Swapping residues in a nanobody against the ribonuclease P protein component

The target is the ribonuclease P protein component from Leptotrichiaceae: MEKLRKSKEFNRVYNKGKKLSGKYILIFEYNAKSQRLGFVASKKTGNSVYRSRAKRLLREAARLNIDLFRLDKEYVLVAKSIFKDKMKEIKYQDIEQDLKNIFKRKKNI

The starting binder is a nanobody, numbered sequentially along its chain: QLQLVESGGGLVQAGGSMRLSCAASRNVDLSYMGWHRQAPGKQRELVAKIVDGKINYADSVKGRFTISRDNTKNTVYLQMNSLKVEDTAVYYCAAITSDDLRGYWGQGTQVTVSS

Modelled complex:
Amino acid sequence: MEKLRKSKEFNRVYNKGKKLSGKYILIFEYNAKSQRLGFVASKKTGNSVYRSRAKRLLREAARLNIDLFRLDKEYVLVAKSIFKDKMKEIKYQDIEQDLKNIFKRKKNI
Amino acid sequence: QLQLVESGGGLVQAGGSMRLSCAASRNVDLSYMGWHRQAPGKQRELVAKIVDGKINYADSVKGRFTISRDNTKNTVYLQMNSLKVEDTAVYYCAAITSDDLRGYWGQGTQVTVSS
Repeated sequence: MEKLRKSKEFNRVYNKGKKLSGKYILIFEYNAKSQRLGFVASKKTGNSVYRSRAKRLLREAARLNIDLFRLDKEYVLVAKSIFKDKMKEIKYQDIEQDLKNIFKRKKNI
Repeated sequence: QLQLVESGGGLVQAGGSMRLSCAASRNVDLSYMGWHRQAPGKQRELVAKIVDGKINYADSVKGRFTISRDNTKNTVYLQMNSLKVEDTAVYYCAAITSDDLRGYWGQGTQVTVSS
């Protein structure tokens, strides 16, 4: 069972951060001195193999699209429970597009 | 862990030129290298960046500033030409390490453009 006790620096992002939601990804963001990214998959996303794959997909999408993220914010990217039901069907491209869509909607505010 | 050291700032007259340098303390892969600036009472803003070899400039500096990098020295430069009083700011180097996606800032260097 995943505990809520992340490092203290990510607790602030969870508790006080702005929430941005996509189909596969939930993003918490909070103003910070320097960029840091955290990647989370709870037991709602499946067993340890499923959680590891989910985190790897989120990390790779973020790495290849680092320009979407601001240098003055910290982020936590959370794999949503849809991963449990759809793990074998989810491709990298689905996650990348979801990430891009989330940041597009933020710009239109 | 990673230190970014800026150099090259100082006082210059309007219309003049100045070159800033930023050296990374370790030879590591950087997915982001860039320059930001903060004028008194204003928010820090992007000036120029290199992301995976792609270069972008803020509209206010296009045609006047040029960002470049020396891959052999893990160093990024900002050539600033046709300087204006409104370019006066503290200029910060920024980088993101590829392996852990962490952002780092330099301590900043003051650029002052006098009329």

All structures and outcomes here are computed rather than measured, so real binding may differ.

1. What happens with L101→W + G103→T in the binder's CDR3 loop? L101 rests against target A62 and R63, and G103 shares a backbone hydrogen bond with target Q35. Prediction: The variant is predicted to bind far worse, so the starting design remains the parent sequence, the one that receives the next swaps. No reliable binding position emerges. Either larger side chain might crowd the interface.

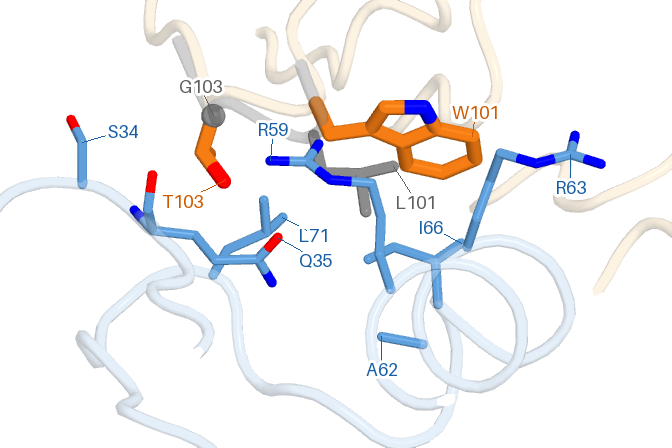
L101→W + G103→T overlaid on the parent's pose near target Q35, A62 and R63, with old side chains gray, new ones orange and target residues blue. Throughout, dashed lines are the polar contacts of just the one model drawn; the discussion ignores those that don't recur across predictions.

2. How does the binder respond to Y32→F + L101→M? Y32, in CDR1, touches target L71, while L101 meets the target helix at A62 and R63. Prediction: Predicted binding is greatly reduced, and the pair is dropped. The binder's placement becomes uncertain, leaving no contacts to explain why such mild swaps cost so much.

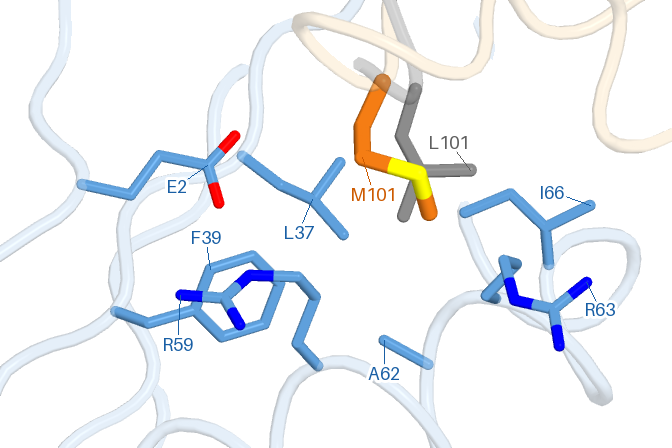
L101→M near target F39, A62 and R63.

3. What does D52→N do in CDR2? The binder's D52 has no consistent contact with the target. Prediction: This design is predicted to bind better and becomes the parent sequence. N52 forms a hydrogen bond to the backbone of target R63. Unlike aspartate, asparagine can donate a hydrogen bond to a backbone carbonyl, which probably helps, as may removing a negative charge.

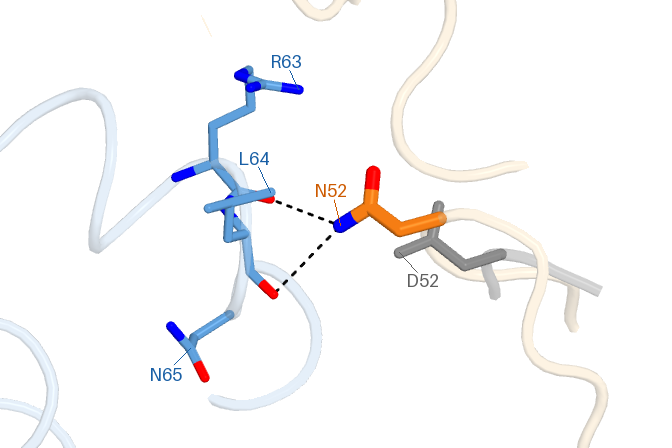
D52→N beside target R63, L64 and N65.

4. What follows from I96→T + L101→F in CDR3? I96 lies against target I66 and L71, and L101 now contacts target F39, A62, R63 and I66. Prediction: Predicted binding is improved, and both swaps are kept. T96 gives up target L71 but retains I66 and hydrogen-bonds to Q35. F101 keeps the leucine's partners, adds target L37 and R59, and pairs its backbone with that of L37. The ring plausibly fills the space between strand and helix more fully, though the credit cannot be divided between the swaps.

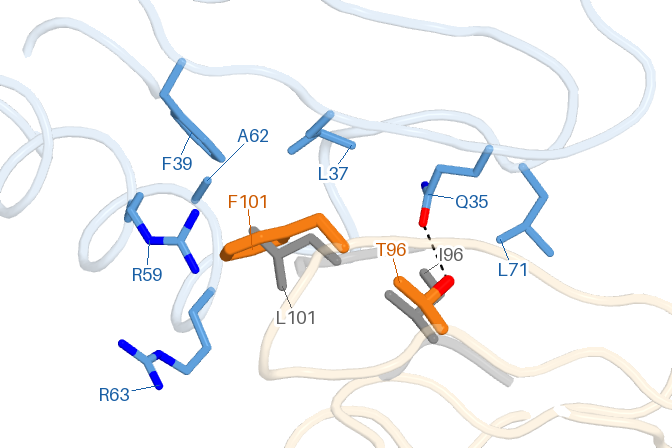
I96→T + L101→F among target Q35, L37, F39, R59 and R63.

5. How does Y32→L + D100→F fare? The binder's Y32 leans on target L71, and D100, in CDR3, only grazes target L37. Prediction: The variant is far inferior by the score and is set aside. L32 still reaches target L71, and F100 gains no real hold on L37, while the binder's framework residue H36 loses its contact with L71. Looser packing there, or a phenyl ring left exposed, could be responsible.

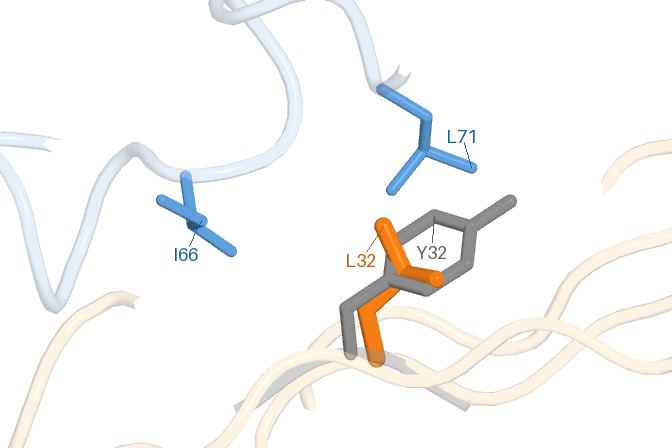
Y32→L near target I66 and L71.

6. What comes of S31→Q + F101→H? S31, in CDR1, brushes target R63 and I66, while F101 sits between the target's L37 and F39 and the helix bearing R63. Prediction: This pair is predicted to bind much worse, so the parent sequence stands. The model cannot place the binder with confidence. Histidine may be too polar for that largely hydrophobic site, but the longer glutamine could also interfere.

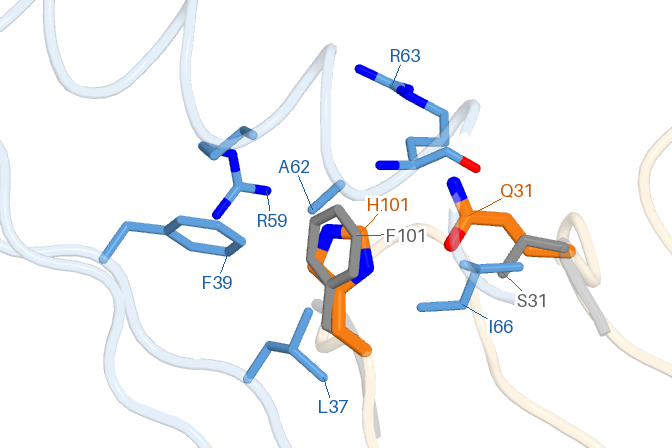
S31→Q + F101→H superimposed on the parent's pose, with target L37, F39, R63 and I66.

7. Where does N52→W + D99→R lead? N52 hydrogen-bonds to the backbone of target R63, and the backbone of D99, in CDR3, bonds to target R59. Prediction: Predicted binding is essentially unchanged, and neither swap is adopted. W52 preserves the hydrogen bond and lies against target R63 and L64. R99 has no steady partner, while binder S98 gains contact with R63. Tryptophan is also a hydrogen bond donor, so it may stand in for asparagine, with any gain perhaps offset at position 99.

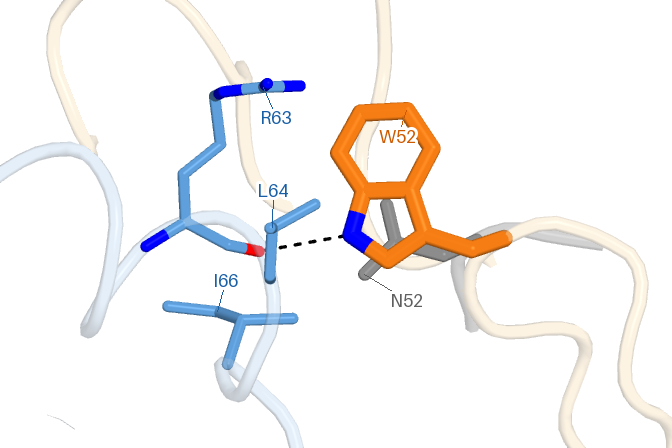
N52→W beside target R63, L64 and I66.

8. What is the effect of G103→H alone? The binder's glycine pairs, backbone to backbone, with target Q35. Prediction: Predicted binding is sharply reduced, and glycine stays. No dependable arrangement of the complex is found. The close approach to the target strand probably leaves little room for a side chain, or needs a backbone shape that glycine adopts most easily.

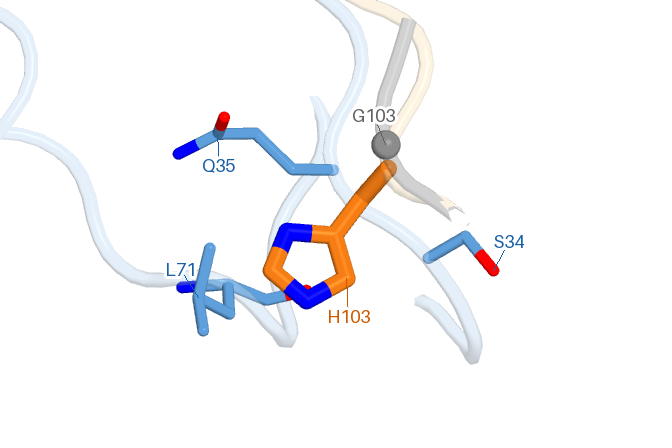
G103→H overlaid on the parent's pose near target S34, Q35 and L71.

9. How does T96→L compare with the parent sequence? T96 hydrogen-bonds to target Q35 and touches I66. Prediction: By the score it is far inferior, so threonine is retained. L96 contacts target Q35, I66 and L71, but the hydrogen bond is gone. Touching more residues is not enough: this position seems to suit a small side chain with a hydroxyl for Q35.

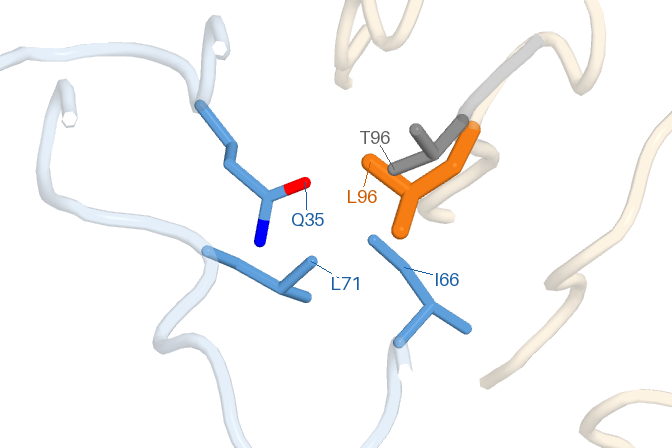
T96→L among target Q35, I66 and L71.

10. What happens with S31→P + T97→S? S31 makes only glancing contact with target R63 and I66, and T97, in CDR3, has no regular target partner. Prediction: The pair is superior by the score and enters the parent sequence. P31 settles against target R63 and I66, while S97 remains out of contact. Binder S98 gains target R63, although F101 loses I66 and framework W105 loses its hydrogen bond to the backbone of target K33. Proline may offer a compact nonpolar surface and stiffen CDR1, but S97 could contribute indirectly.

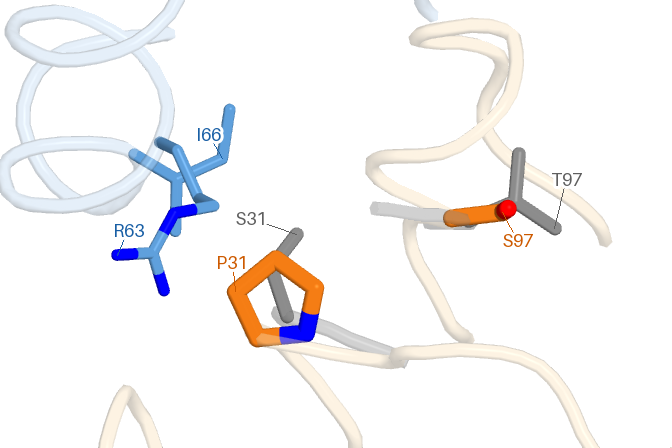
S31→P + T97→S with target R63 and I66.

11. What does D100→Y + G103→I bring? D100 skims target L37, and G103 holds the backbone hydrogen bond with target Q35. Prediction: The variant is predicted to bind far worse and is discarded. Its position on the target is unresolved. Given round 8, replacing the glycine is the likelier cause, although the tyrosine's share is unknown.

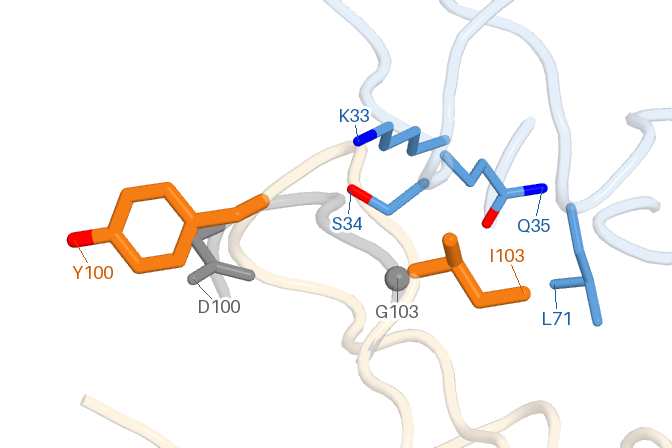
D100→Y + G103→I placed on the parent's pose, with target K33, S34 and Q35.

12. How does the binder take Y32→V + T96→L? Y32 contacts target L71, while T96 bonds to target Q35 and rests against I66. Prediction: Predicted binding is greatly reduced, and neither swap is kept. The modelled complex is too uncertain to read contacts from. Leucine at 96 is already costly alone in round 9, so this says little about valine at 32.

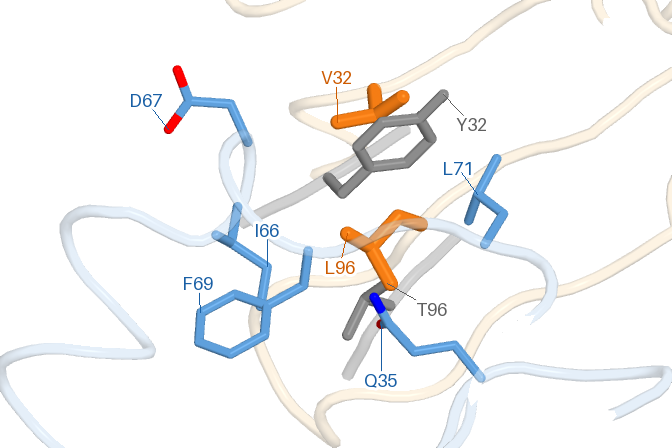
Y32→V + T96→L near target Q35, I66 and L71.

13. What if F101→L restores the starting residue? F101 pairs with the backbone of target L37 and nestles among L37, F39, R59, A62 and R63. Prediction: Leucine is predicted to bind worse, so phenylalanine remains. L101 keeps the backbone bond and most partners but misses target A62, and binder P31 loses target I66. New hydrogen bonds from the backbones of binder S98 and D99 to target R59 apparently do not compensate. This isolated swap suggests that the ring fills the site better.

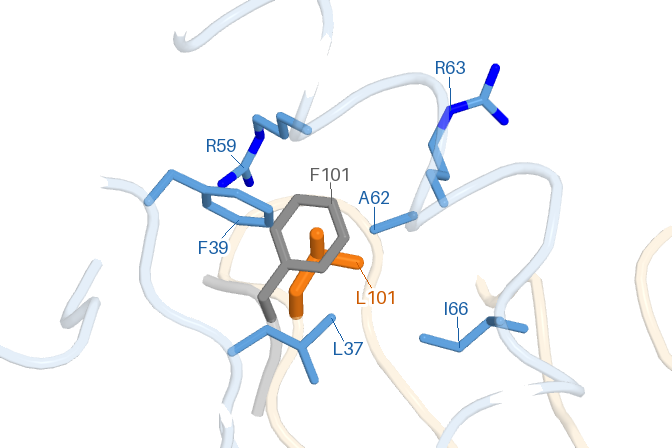
F101→L among target L37, F39, R59, A62 and R63.

14. What about F101→S? A small polar group replaces the ring lying between target L37 and F39 on the strand and R59, A62 and R63 on the helix. Prediction: Predicted binding is reduced, and the parent sequence holds. S101 retains only its backbone bond and contact with target L37. The site is probably left underfilled, and backbone pairing alone does not appear to make up for that.

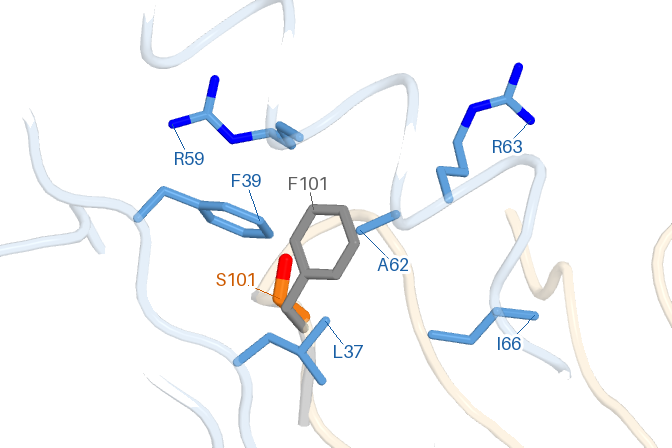
F101→S with target L37, F39, R59 and R63.

15. Where does Y32→F + D100→L leave the design? Y32 sits against target L71, and D100 has marginal contact with target L37. Prediction: The result is inferior by the score and is not carried forward. F32 still meets target L71, and L100 hardly reaches L37. Binder F101 regains target I66, but H36 loses L71, as in round 5. The tyrosine hydroxyl may help organize that patch, or position 100 may prefer a polar residue.

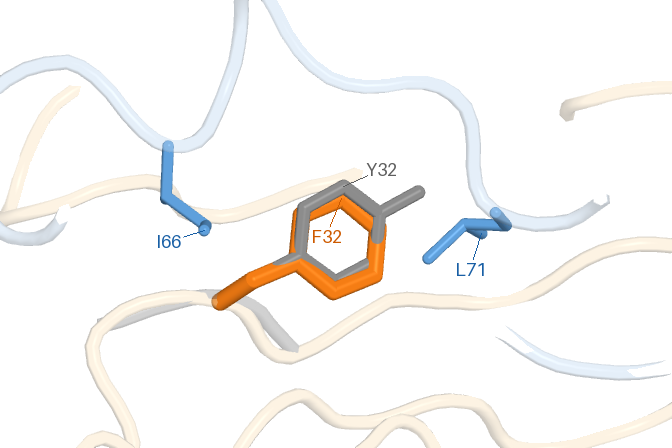
Y32→F beside target I66 and L71.

16. What results from S98→A + D100→G in CDR3? S98 touches target R63, while D100 lies just within reach of target L37. Prediction: This variant is predicted to bind much worse and is dropped. Neither new residue keeps a steady contact, and the binder shifts on the target. Its P31 leaves target R63 and I66, and N52 loses a hydrogen bond to the backbone of target L64. The old side chains may support the loop's shape, which a flexible glycine could loosen.

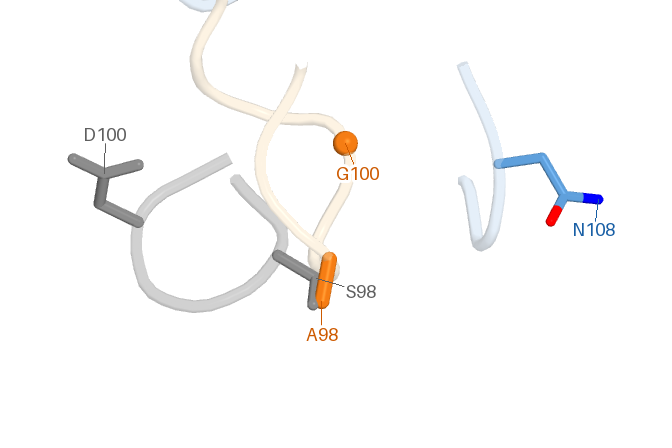
S98→A + D100→G, with the parent binder overlaid on the new pose and target N108 drawn.

17. How does R102→W play out in CDR3? R102 forms a salt bridge with target E9 and lies against target R36, close to its positive charge. Prediction: Predicted binding is strongly reduced, so arginine stays. The model finds no convincing placement. Losing the salt bridge probably outweighs any relief from repulsion, and the bulky ring may also fit poorly.

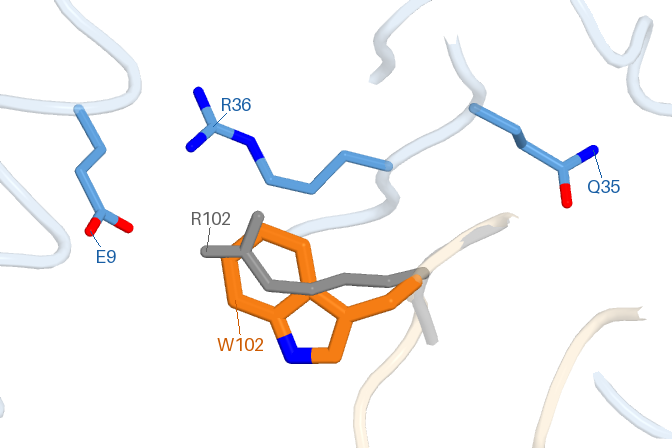
R102→W superimposed on the parent's pose near target E9, Q35 and R36.

18. What does A94→V + R102→S do? A94, at the base of CDR3, lightly touches target L71, and R102 pairs with target E9 while resting against R36. Prediction: The pair is far inferior by the score, and the parent sequence is retained. No trustworthy pose emerges. A small replacement at 102 forfeits the salt bridge just as a large one does, suggesting a shared cause, though V94 may add crowding.

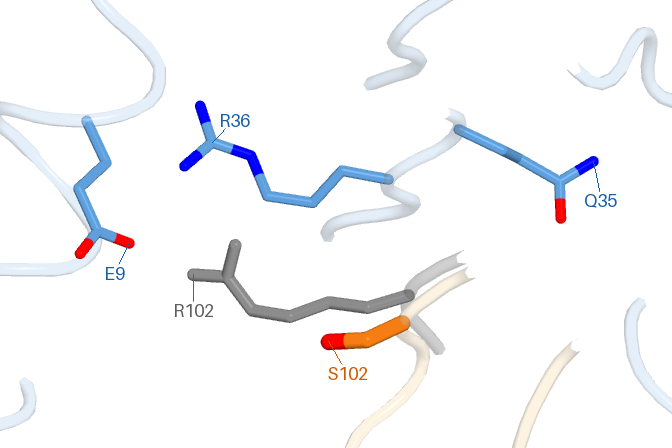
R102→S overlaid on the parent's pose beside target E9, Q35 and R36.

The best design carries S31→P + D52→N + I96→T + T97→S + L101→F. Its interface is modelled with confidence, and it is predicted to bind far better than the start.

Its sequence is: QLQLVESGGGLVQAGGSMRLSCAASRNVDLPYMGWHRQAPGKQRELVAKIVNGKINYADSVKGRFTISRDNTKNTVYLQMNSLKVEDTAVYYCAATSSDDFRGYWGQGTQVTVSS

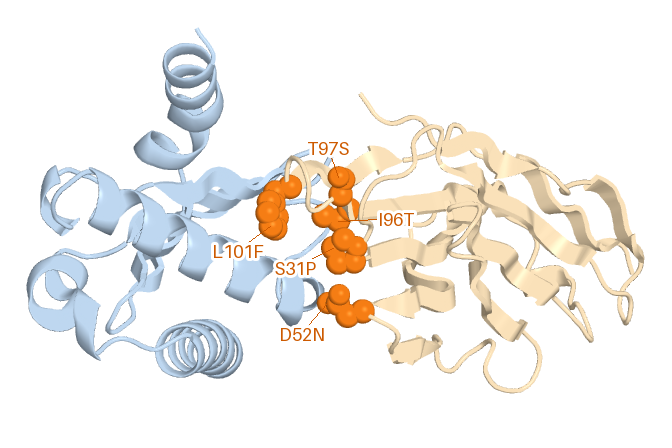
The whole final complex, with the target pale blue, the binder pale orange and side chains that differ from the start as orange spheres.

The predictions favor a binder whose CDR3 runs along the target strand from Q35 to L37, with backbone hydrogen bonds from positions 101 and 103. They favor phenylalanine at binder position 101 between strand and helix, arginine at 102 for target E9, glycine at 103 for a close approach, and threonine at 96 for target Q35.

Along the target helix, they favor a hydrogen bond donor at binder position 52 and, tested only together with S97, proline at 31. Binder K49 and V51 meet target D67, while Y32, H36 and W105 gather around target L71. Of those binder residues only Y32 is varied, and never alone.

The swaps to avoid, by these predictions, add a side chain at binder position 103, shrink the residue at 101, put leucine at 96 or remove the arginine at 102. Every pair that replaces Y32 or D100 also fares worse, so both are safer kept, even though D100 makes little contact with the target.